The target is an inner membrane protein from Bacteroidota, and the sequence used may be only one domain of it.

Target sequence: MEDVIKYDFSFTASSLRRNDMVMVAKNLIGREKLNLEQELGRGKGATGKRILRECNKRIAKLTHEQIDLLIDGDLITQNHMAFLAICKLHSFIRDFVVDVVREKLLVYDYGLTEGEYISFYRRKAELHSEMESLKESTQRKIKQVTFKILEQAGLIDGVKTKVIQAQILDHKVCRTIVSDDKEWLKVFLLTDQDINSWTEY

Starting binder, a nanobody: QVQLVESGGGLVQAGGSLRLSCAASGSTISPYQVGWYRQAPGKQRELVAAITSGGRTSYADSVKGRFTISRDNAKNTVYLQMNSLKPGDTAVYYCNLWGIIDGLVFFYWGQGTQVTVSS

Co-folded model of the target and the binder:
Amino acid sequence: MEDVIKYDFSFTASSLRRNDMVMVAKNLIGREKLNLEQELGRGKGATGKRILRECNKRIAKLTHEQIDLLIDGDLITQNHMAFLAICKLHSFIRDFVVDVVREKLLVYDYGLTEGEYISFYRRKAELHSEMESLKESTQRKIKQVTFKILEQAGLIDGVKTKVIQAQILDHKVCRTIVSDDKEWLKVFLLTDQDINSWTEY
Amino acid sequence: QVQLVESGGGLVQAGGSLRLSCAASGSTISPYQVGWYRQAPGKQRELVAAITSGGRTSYADSVKGRFTISRDNAKNTVYLQMNSLKPGDTAVYYCNLWGIIDGLVFFYWGQGTQVTVSS
């Protein structure tokens, strides 16, 4: 059954934004006191407010333990935590990753195509009235940023080549996800067998 | 609109115990995760313990086995039971909750409560 939760495409104003996510998270837990709007917007106030609003929404989806990993993890872990936050906030990204990208990896089909994205987009547009009136320029932006996020998170090797990459998660990352909701491991393309093996521990 | 009030801090000898409370008003805590953080002078604020809405707990390595976090949704309160206290546990302890309500992000901190552990 397709998820009928209304899609929000505010992620198109941002990419993965690992560095910004880390900066905002450190400020929120009181480790740093920065003028976040100025820092995020590089002096452009309206831009900074928009980026900060998106980062706050993403961070609010993470557990306290996951915020620790976002702040103190290595670069790959920080990218993974930022990506998890996007998936928790933006169901369109979650659904594309779980229903298309993961399903291809599960059958050893590593070449992600634009046709598969377009087919997915059209199927979701039938269930999501908020997608029906989007301008073509907006639809192109959604596609562009979707693939950029996957590239930055390491799920594909590049936006042109789109070769799907199996993920190796830090043990601490897996533990925080299992204690949260192990189904989120699917956004990192893990098989049901891998996910179930974590539950047994 | 939501207010968090920590209580239960104080001066205690090493090896002693304290129970911190974080009482919320203005909103129920039941759908939110809640964390206890601490900050000692000259140190960064650090996560000590957290509890999910479903009651699953987690702990920093430095406090595992000594501290226990719990929640009482009927009393709108989260607790931190601190046993076998060490001088290194001396800090201001803060509770925090965050989440999204109707598309709006909320982050709430209490004012903190001082815990001092004498040798």

Every structure and every effect on binding described here was computed by a structure prediction model and never measured. Residues are numbered sequentially along each chain, not by an antibody scheme.

# Step 1: R56N and S58N

The interface with R56N and S58N together was predicted to be about equal to that of the starting design. Both residues sit in the binder's CDR2. R56 had used its side chain to hydrogen-bond to the backbone of the target's S179 and also lay against that residue. N56 kept that bond and added one to the backbone of the target's D180. S58 had rested against the target's E65; N58 stayed there and gained hydrogen bonds to E65 and S179. The extra polar contacts brought no predicted gain, perhaps because the shorter N56 gave up some of arginine's reach and charge. The starting design remained the best design so far.

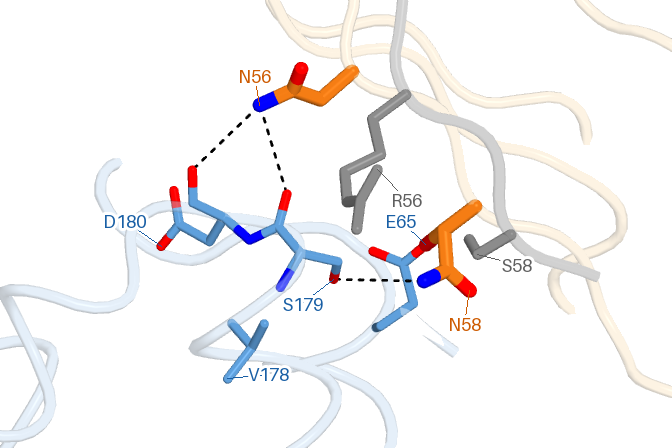
R56N and S58N near the target's E65, V178, S179 and D180, with the old side chains in gray, the new ones in orange and the target's residues in blue. In every panel, a dashed line is a polar contact in that particular model; the text follows the consensus of the predictions, so the two can differ.

# Step 2: F107T

With F107T, binding was predicted to deteriorate plainly versus the best design so far. F107, in CDR3, had filled a nonpolar patch on the target, touching L28, N56, I59 and A60. T107 kept only the contact with L28. Threonine is smaller, more polar and not aromatic, so it probably left much of that patch uncovered. Elsewhere, the binder's K64 came close to the target's R175, a pairing of like charges, and the binder's R56 no longer lay against S179. The swap was dropped.

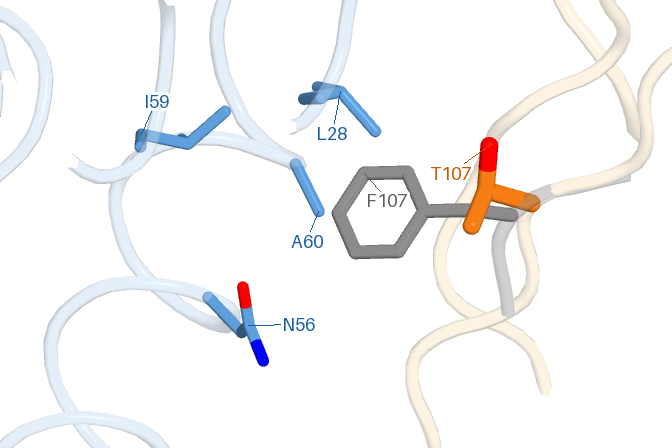
F107T beside the target's L28, N56, I59 and A60.

# Step 3: I100V

As a result of I100V, predicted affinity roughly held. I100 is another CDR3 residue, and it had rested on the target's K57, A60 and K61. V100 is one carbon shorter; it lost K57 and made only light contact with A60 and K61. The nonpolar character was unchanged, which may be why so little was lost, and it suggests that this spot contributes modestly. The swap was not carried forward.

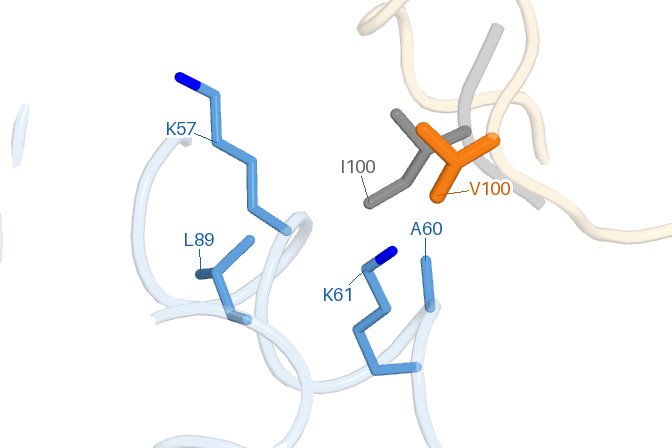
I100V near the target's K57, A60, K61 and L89.

# Step 4: A50R and V105Q

The interface with A50R and V105Q together was predicted to be far worse than that of the best design so far. A50, in CDR2, had sat against the target's H64, while V105, in CDR3, had covered N56, K57 and A60. The model did not settle on a reliable pose for the double variant, so there are no new contacts to interpret. Long, charged arginine may be a poor replacement for a small residue against H64, and polar glutamine may suit V105's place badly, but this pair cannot say which swap did the harm. Both were dropped.

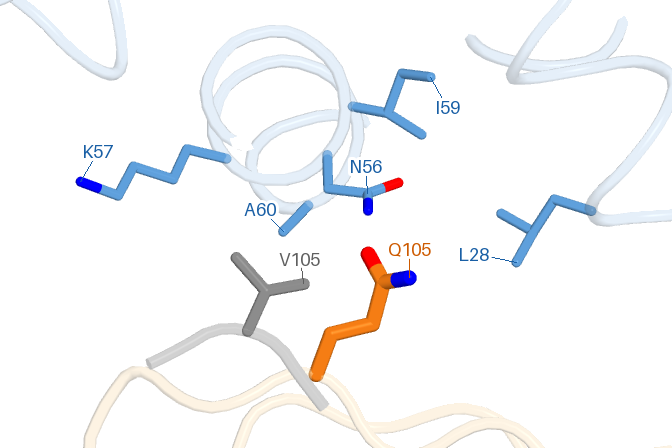
V105Q near the target's L28, N56, K57, I59 and A60.

# Step 5: V105P

With V105P, binding was predicted to improve plainly over the best design so far. This was the same CDR3 position as in step 4, now changed alone. V105 had touched the target's N56, K57 and A60; P105 kept N56 and K57 but lost A60. A contact was therefore given up while the prediction improved, and the contacts do not explain why. What can be said is that proline is compact and nonpolar, as valine is. V105P was carried forward, and the design containing it became the best design so far.

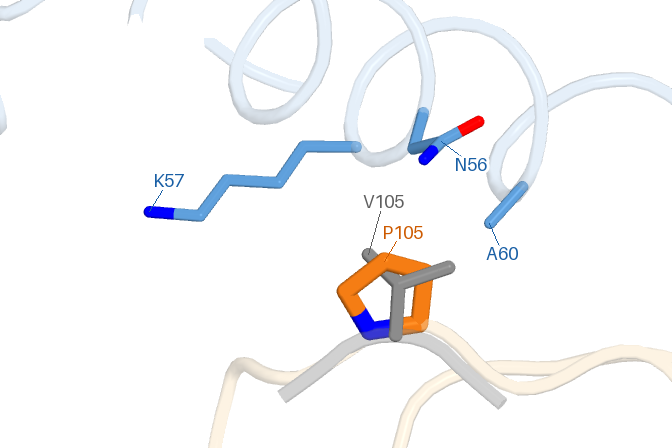
V105P beside the target's N56, K57 and A60.

# Step 6: V34L and G35Y

As a result of V34L and G35Y together, predicted affinity decreased by a large margin. Both residues are in CDR1. V34 had only grazed the target's H64, whereas G35 had hydrogen-bonded to H64 through its own backbone. No trustworthy pose came out for the variant. Of the two swaps, G35Y is the more drastic, since it puts a large aromatic ring where there had been no side chain, and crowding near H64 is a reasonable suspicion. The pair was not separated, so it stays a suspicion. Neither swap was kept.

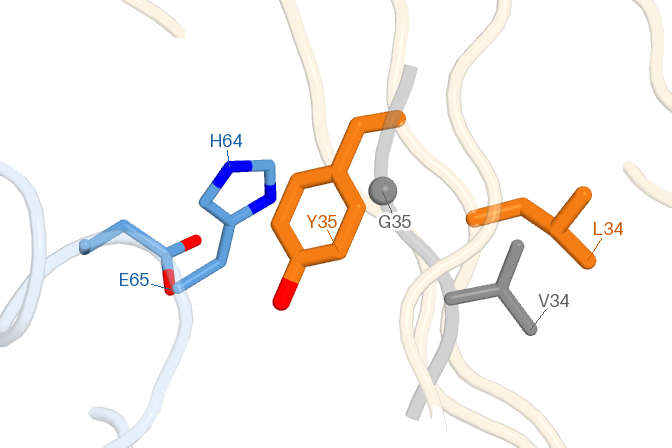
V34L and G35Y near the target's H64 and E65.

# Step 7: W98M

The interface with W98M was predicted to be better than that of the best design so far. W98, in CDR3, had lain against the target's L28, H64 and I67, and its side chain had hydrogen-bonded to the backbone of L62. M98 gave up that bond and the contact with L28, kept H64 and I67, and picked up A60. Methionine is slimmer than tryptophan and still nonpolar, so it may fit more easily among these residues, with the lost hydrogen bond mattering less than expected. W98M joined V105P in the best design so far.

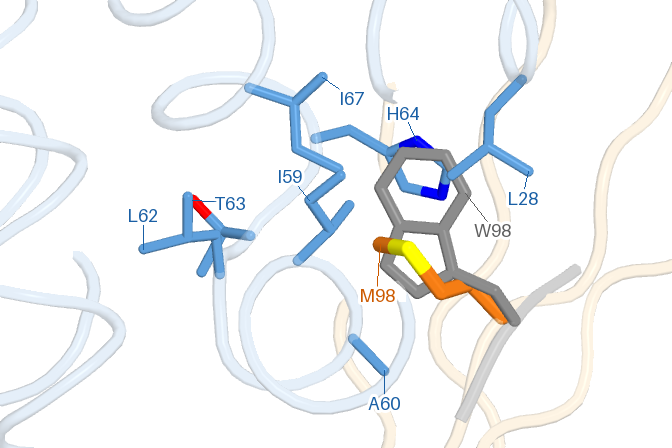
W98M among the target's L28, I59, A60, L62, T63, H64 and I67.

# Step 8: P105W

With P105W, binding was predicted to deteriorate plainly versus the best design so far. P105 had touched the target's N56 and K57. W105 reached L28, N56 and A60 instead, a broader nonpolar footprint that did not pay. Its size probably disturbed the surroundings: the binder's L47 lost its contact with the target's E65, F107 lost N56, and K64 again came close to the like-charged R175. The proline stayed.

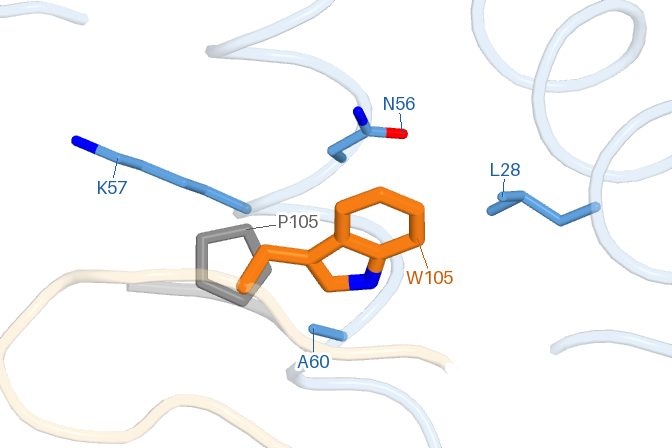
P105W near the target's L28, N56, K57 and A60.

# Step 9: A50W

As a result of A50W, predicted affinity fell by a large margin. A50, in CDR2, had sat against the target's H64. W50 held on to H64 and added E65, so on contacts alone it should not have suffered. The likeliest reason is size, with a bulky ring forced into a place that suits a small side chain. Step 4 had also put a large residue here, though with a second swap alongside. A50 was retained.

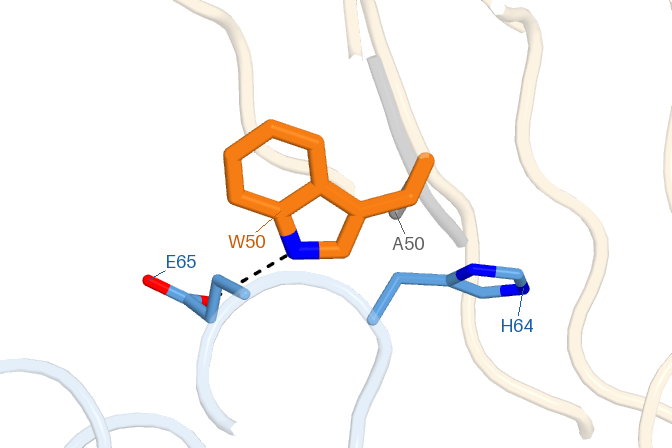
A50W beside the target's H64 and E65.

# Step 10: F107T

The interface with F107T, tried again now that P105 and M98 were in place, was predicted to be far worse than that of the best design so far. F107 had once more covered the target's L28, N56, I59 and A60, and T107 once more kept only L28. This time the binder's M98 also lost its contact with A60. As in step 2, a small polar side chain probably cannot fill the space of an aromatic ring, and the predicted penalty was larger in this background. F107 stayed.

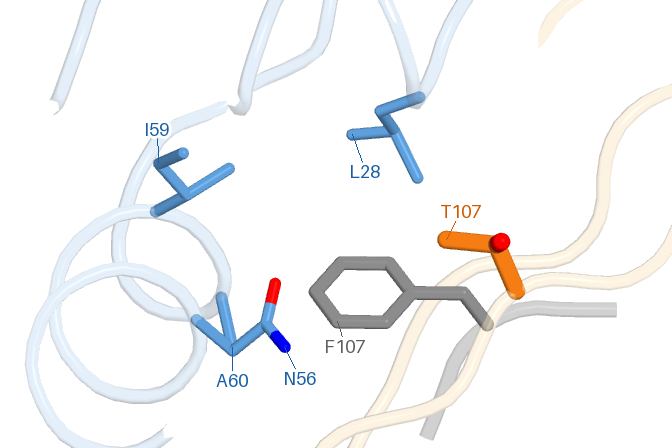
F107T near the target's L28, N56, I59 and A60.

# Step 11: G99S

With G99S, binding was predicted to hold roughly steady versus the best design so far. G99, in CDR3, had made only slight contact with the target's A60, and S99 made no lasting contact at all. The changes lay elsewhere. The binder's D61 formed a salt bridge with the target's R175, and L104 came to rest on R53. Against that, G35 lost its backbone hydrogen bond to H64, M98 lost A60 and H64, and K64 moved close to R175. These gains and losses may roughly cancel. The swap was not carried forward.

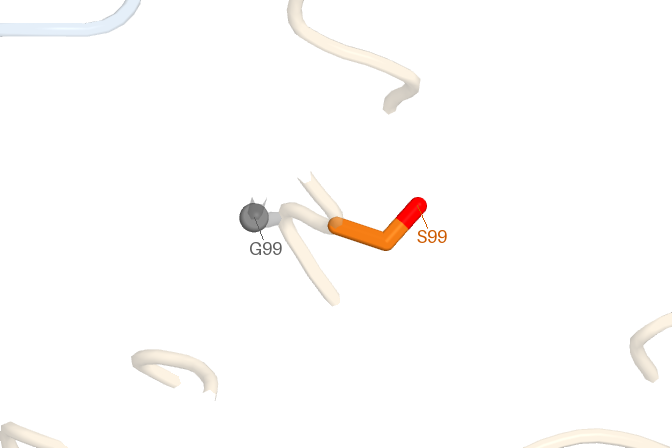
G99S, with the old binder laid onto the new pose; no target residue is close enough to be drawn.

# Step 12: G99A

As a result of G99A, predicted affinity again stayed about the same. Like S99, A99 had no steady contact with the target. The binder's Q44 gained a hydrogen bond to the target's R31, and P105 gained A60. In return, R56 lost S179, M98 lost H64, I100 lost K61, and K64 came near R175. Two small side chains have now been tolerated at a position that hardly meets the target. G99 was kept.

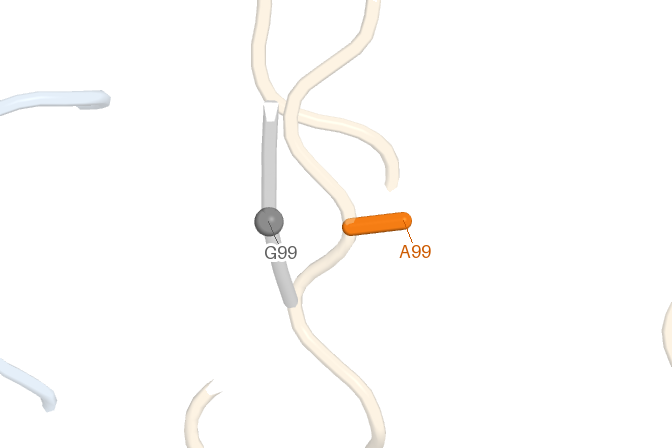
G99A, with the old binder laid onto the new pose; no target residue is close enough to be drawn.

# Step 13: G35L and P105H

The interface with G35L and P105H together was predicted to be far worse than that of the best design so far. G35 had offered its backbone hydrogen bond to the target's H64, and P105 had rested on N56 and K57. Again the model gave no dependable pose. Leucine adds bulk at position 35, and histidine is larger and more polar than proline at 105; either could be to blame, or both. Neither swap was kept.

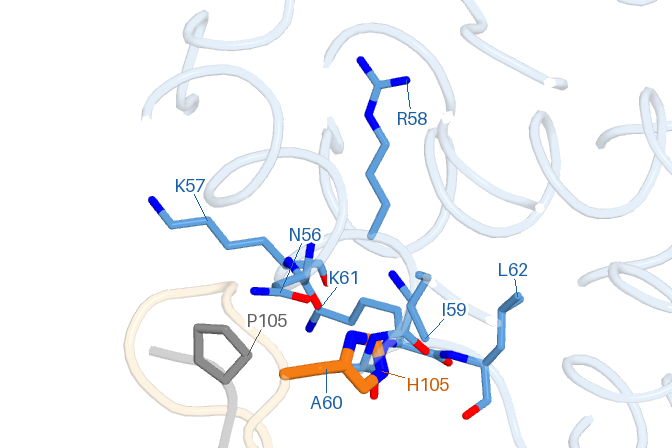
P105H, with the variant laid onto the earlier design's pose, near the target's N56, K57, R58, I59, A60, K61 and L62.

# Step 14: G35H and F107Y

With G35H and F107Y together, binding was predicted to deteriorate badly versus the best design so far. G35 had its backbone bond to the target's H64, and F107 covered L28, N56, I59 and A60. No reliable pose was found here either. Tyrosine keeps the aromatic ring and adds a hydroxyl group, a modest change, while histidine adds a whole side chain at 35. That makes G35H the likelier culprit, but the pair does not prove it. Both were dropped.

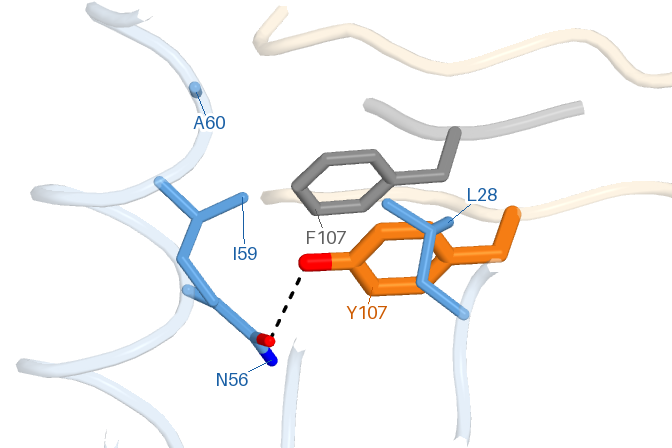
F107Y near the target's L28, N56, I59 and A60.

# Step 15: Q33N and S58Y

As a result of Q33N and S58Y together, predicted affinity increased plainly. Q33, in CDR1, had hydrogen-bonded through its side chain to the backbone of the target's L62 and H64, and had lain against T63 and H64. The shorter N33 kept only faint contact with L62 and H64. S58, in CDR2, had scarcely met E65, and Y58 now rested against it. Nearby, the binder's N96 exchanged loose contact with H64 for a hydrogen bond, while G35 and Y37 lost theirs to the same residue. Tyrosine's larger surface at 58 may account for the gain, but the two swaps were never tested apart. Both were carried forward.

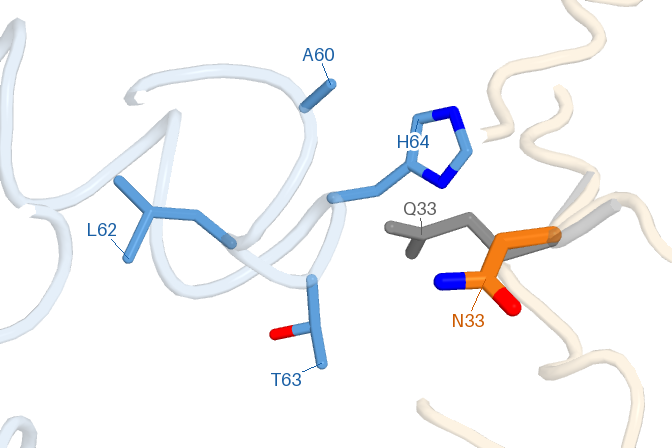
Q33N near the target's A60, L62, T63 and H64.

# What the target wants from a binder

The design from step 15 is the overall best. It carries Q33N, S58Y, W98M and V105P, and it is predicted to bind far better than the starting design.

Final binder: QVQLVESGGGLVQAGGSLRLSCAASGSTISPYNVGWYRQAPGKQRELVAAITSGGRTYYADSVKGRFTISRDNAKNTVYLQMNSLKPGDTAVYYCNLMGIIDGLPFFYWGQGTQVTVSS

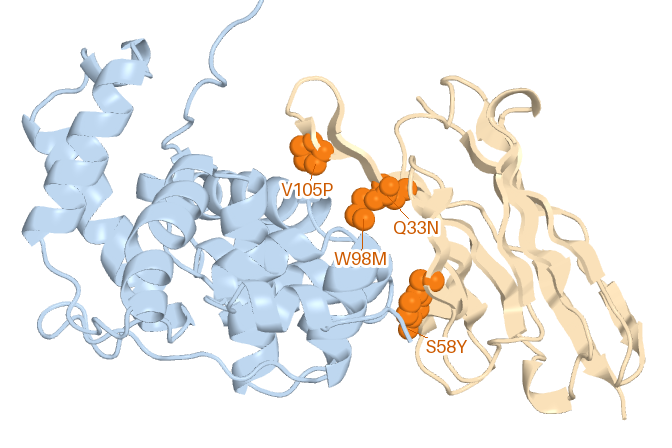
The whole final complex, with the target in pale blue, the binder in pale orange and the side chains that differ from the start shown as orange spheres.

The predictions favor a binder that covers the target's helical surface around L28, N56, I59, A60, H64 and I67 with well-fitted nonpolar side chains. F107 is the clearest anchor: threonine failed there twice, so the position wants a large aromatic residue, and whether tyrosine would serve is unresolved. Position 98 favors slim, flexible methionine over tryptophan. Position 105 favors compact proline over valine or tryptophan; glutamine and histidine appeared only in failed pairs. I100 can be trimmed to valine at little predicted cost, and G99 accepts serine or alanine without benefit.

Around H64, small residues are the safer choice. A50W failed alone and A50R failed in a pair, so bulk at 50 is best avoided. Every design that replaced G35 did far worse, always with a second swap present, so leaving that glycine alone is prudent rather than proven.

At the edge, Y58 beside E65 looks favorable, though its gain is shared with Q33N, and asparagine at 56 and 58 together changed little. More contacts did not reliably mean a better prediction: A50W and P105W both reached new target residues and lost ground, while V105P and W98M gave contacts up and gained. For this target, the predictions reward fit over reach.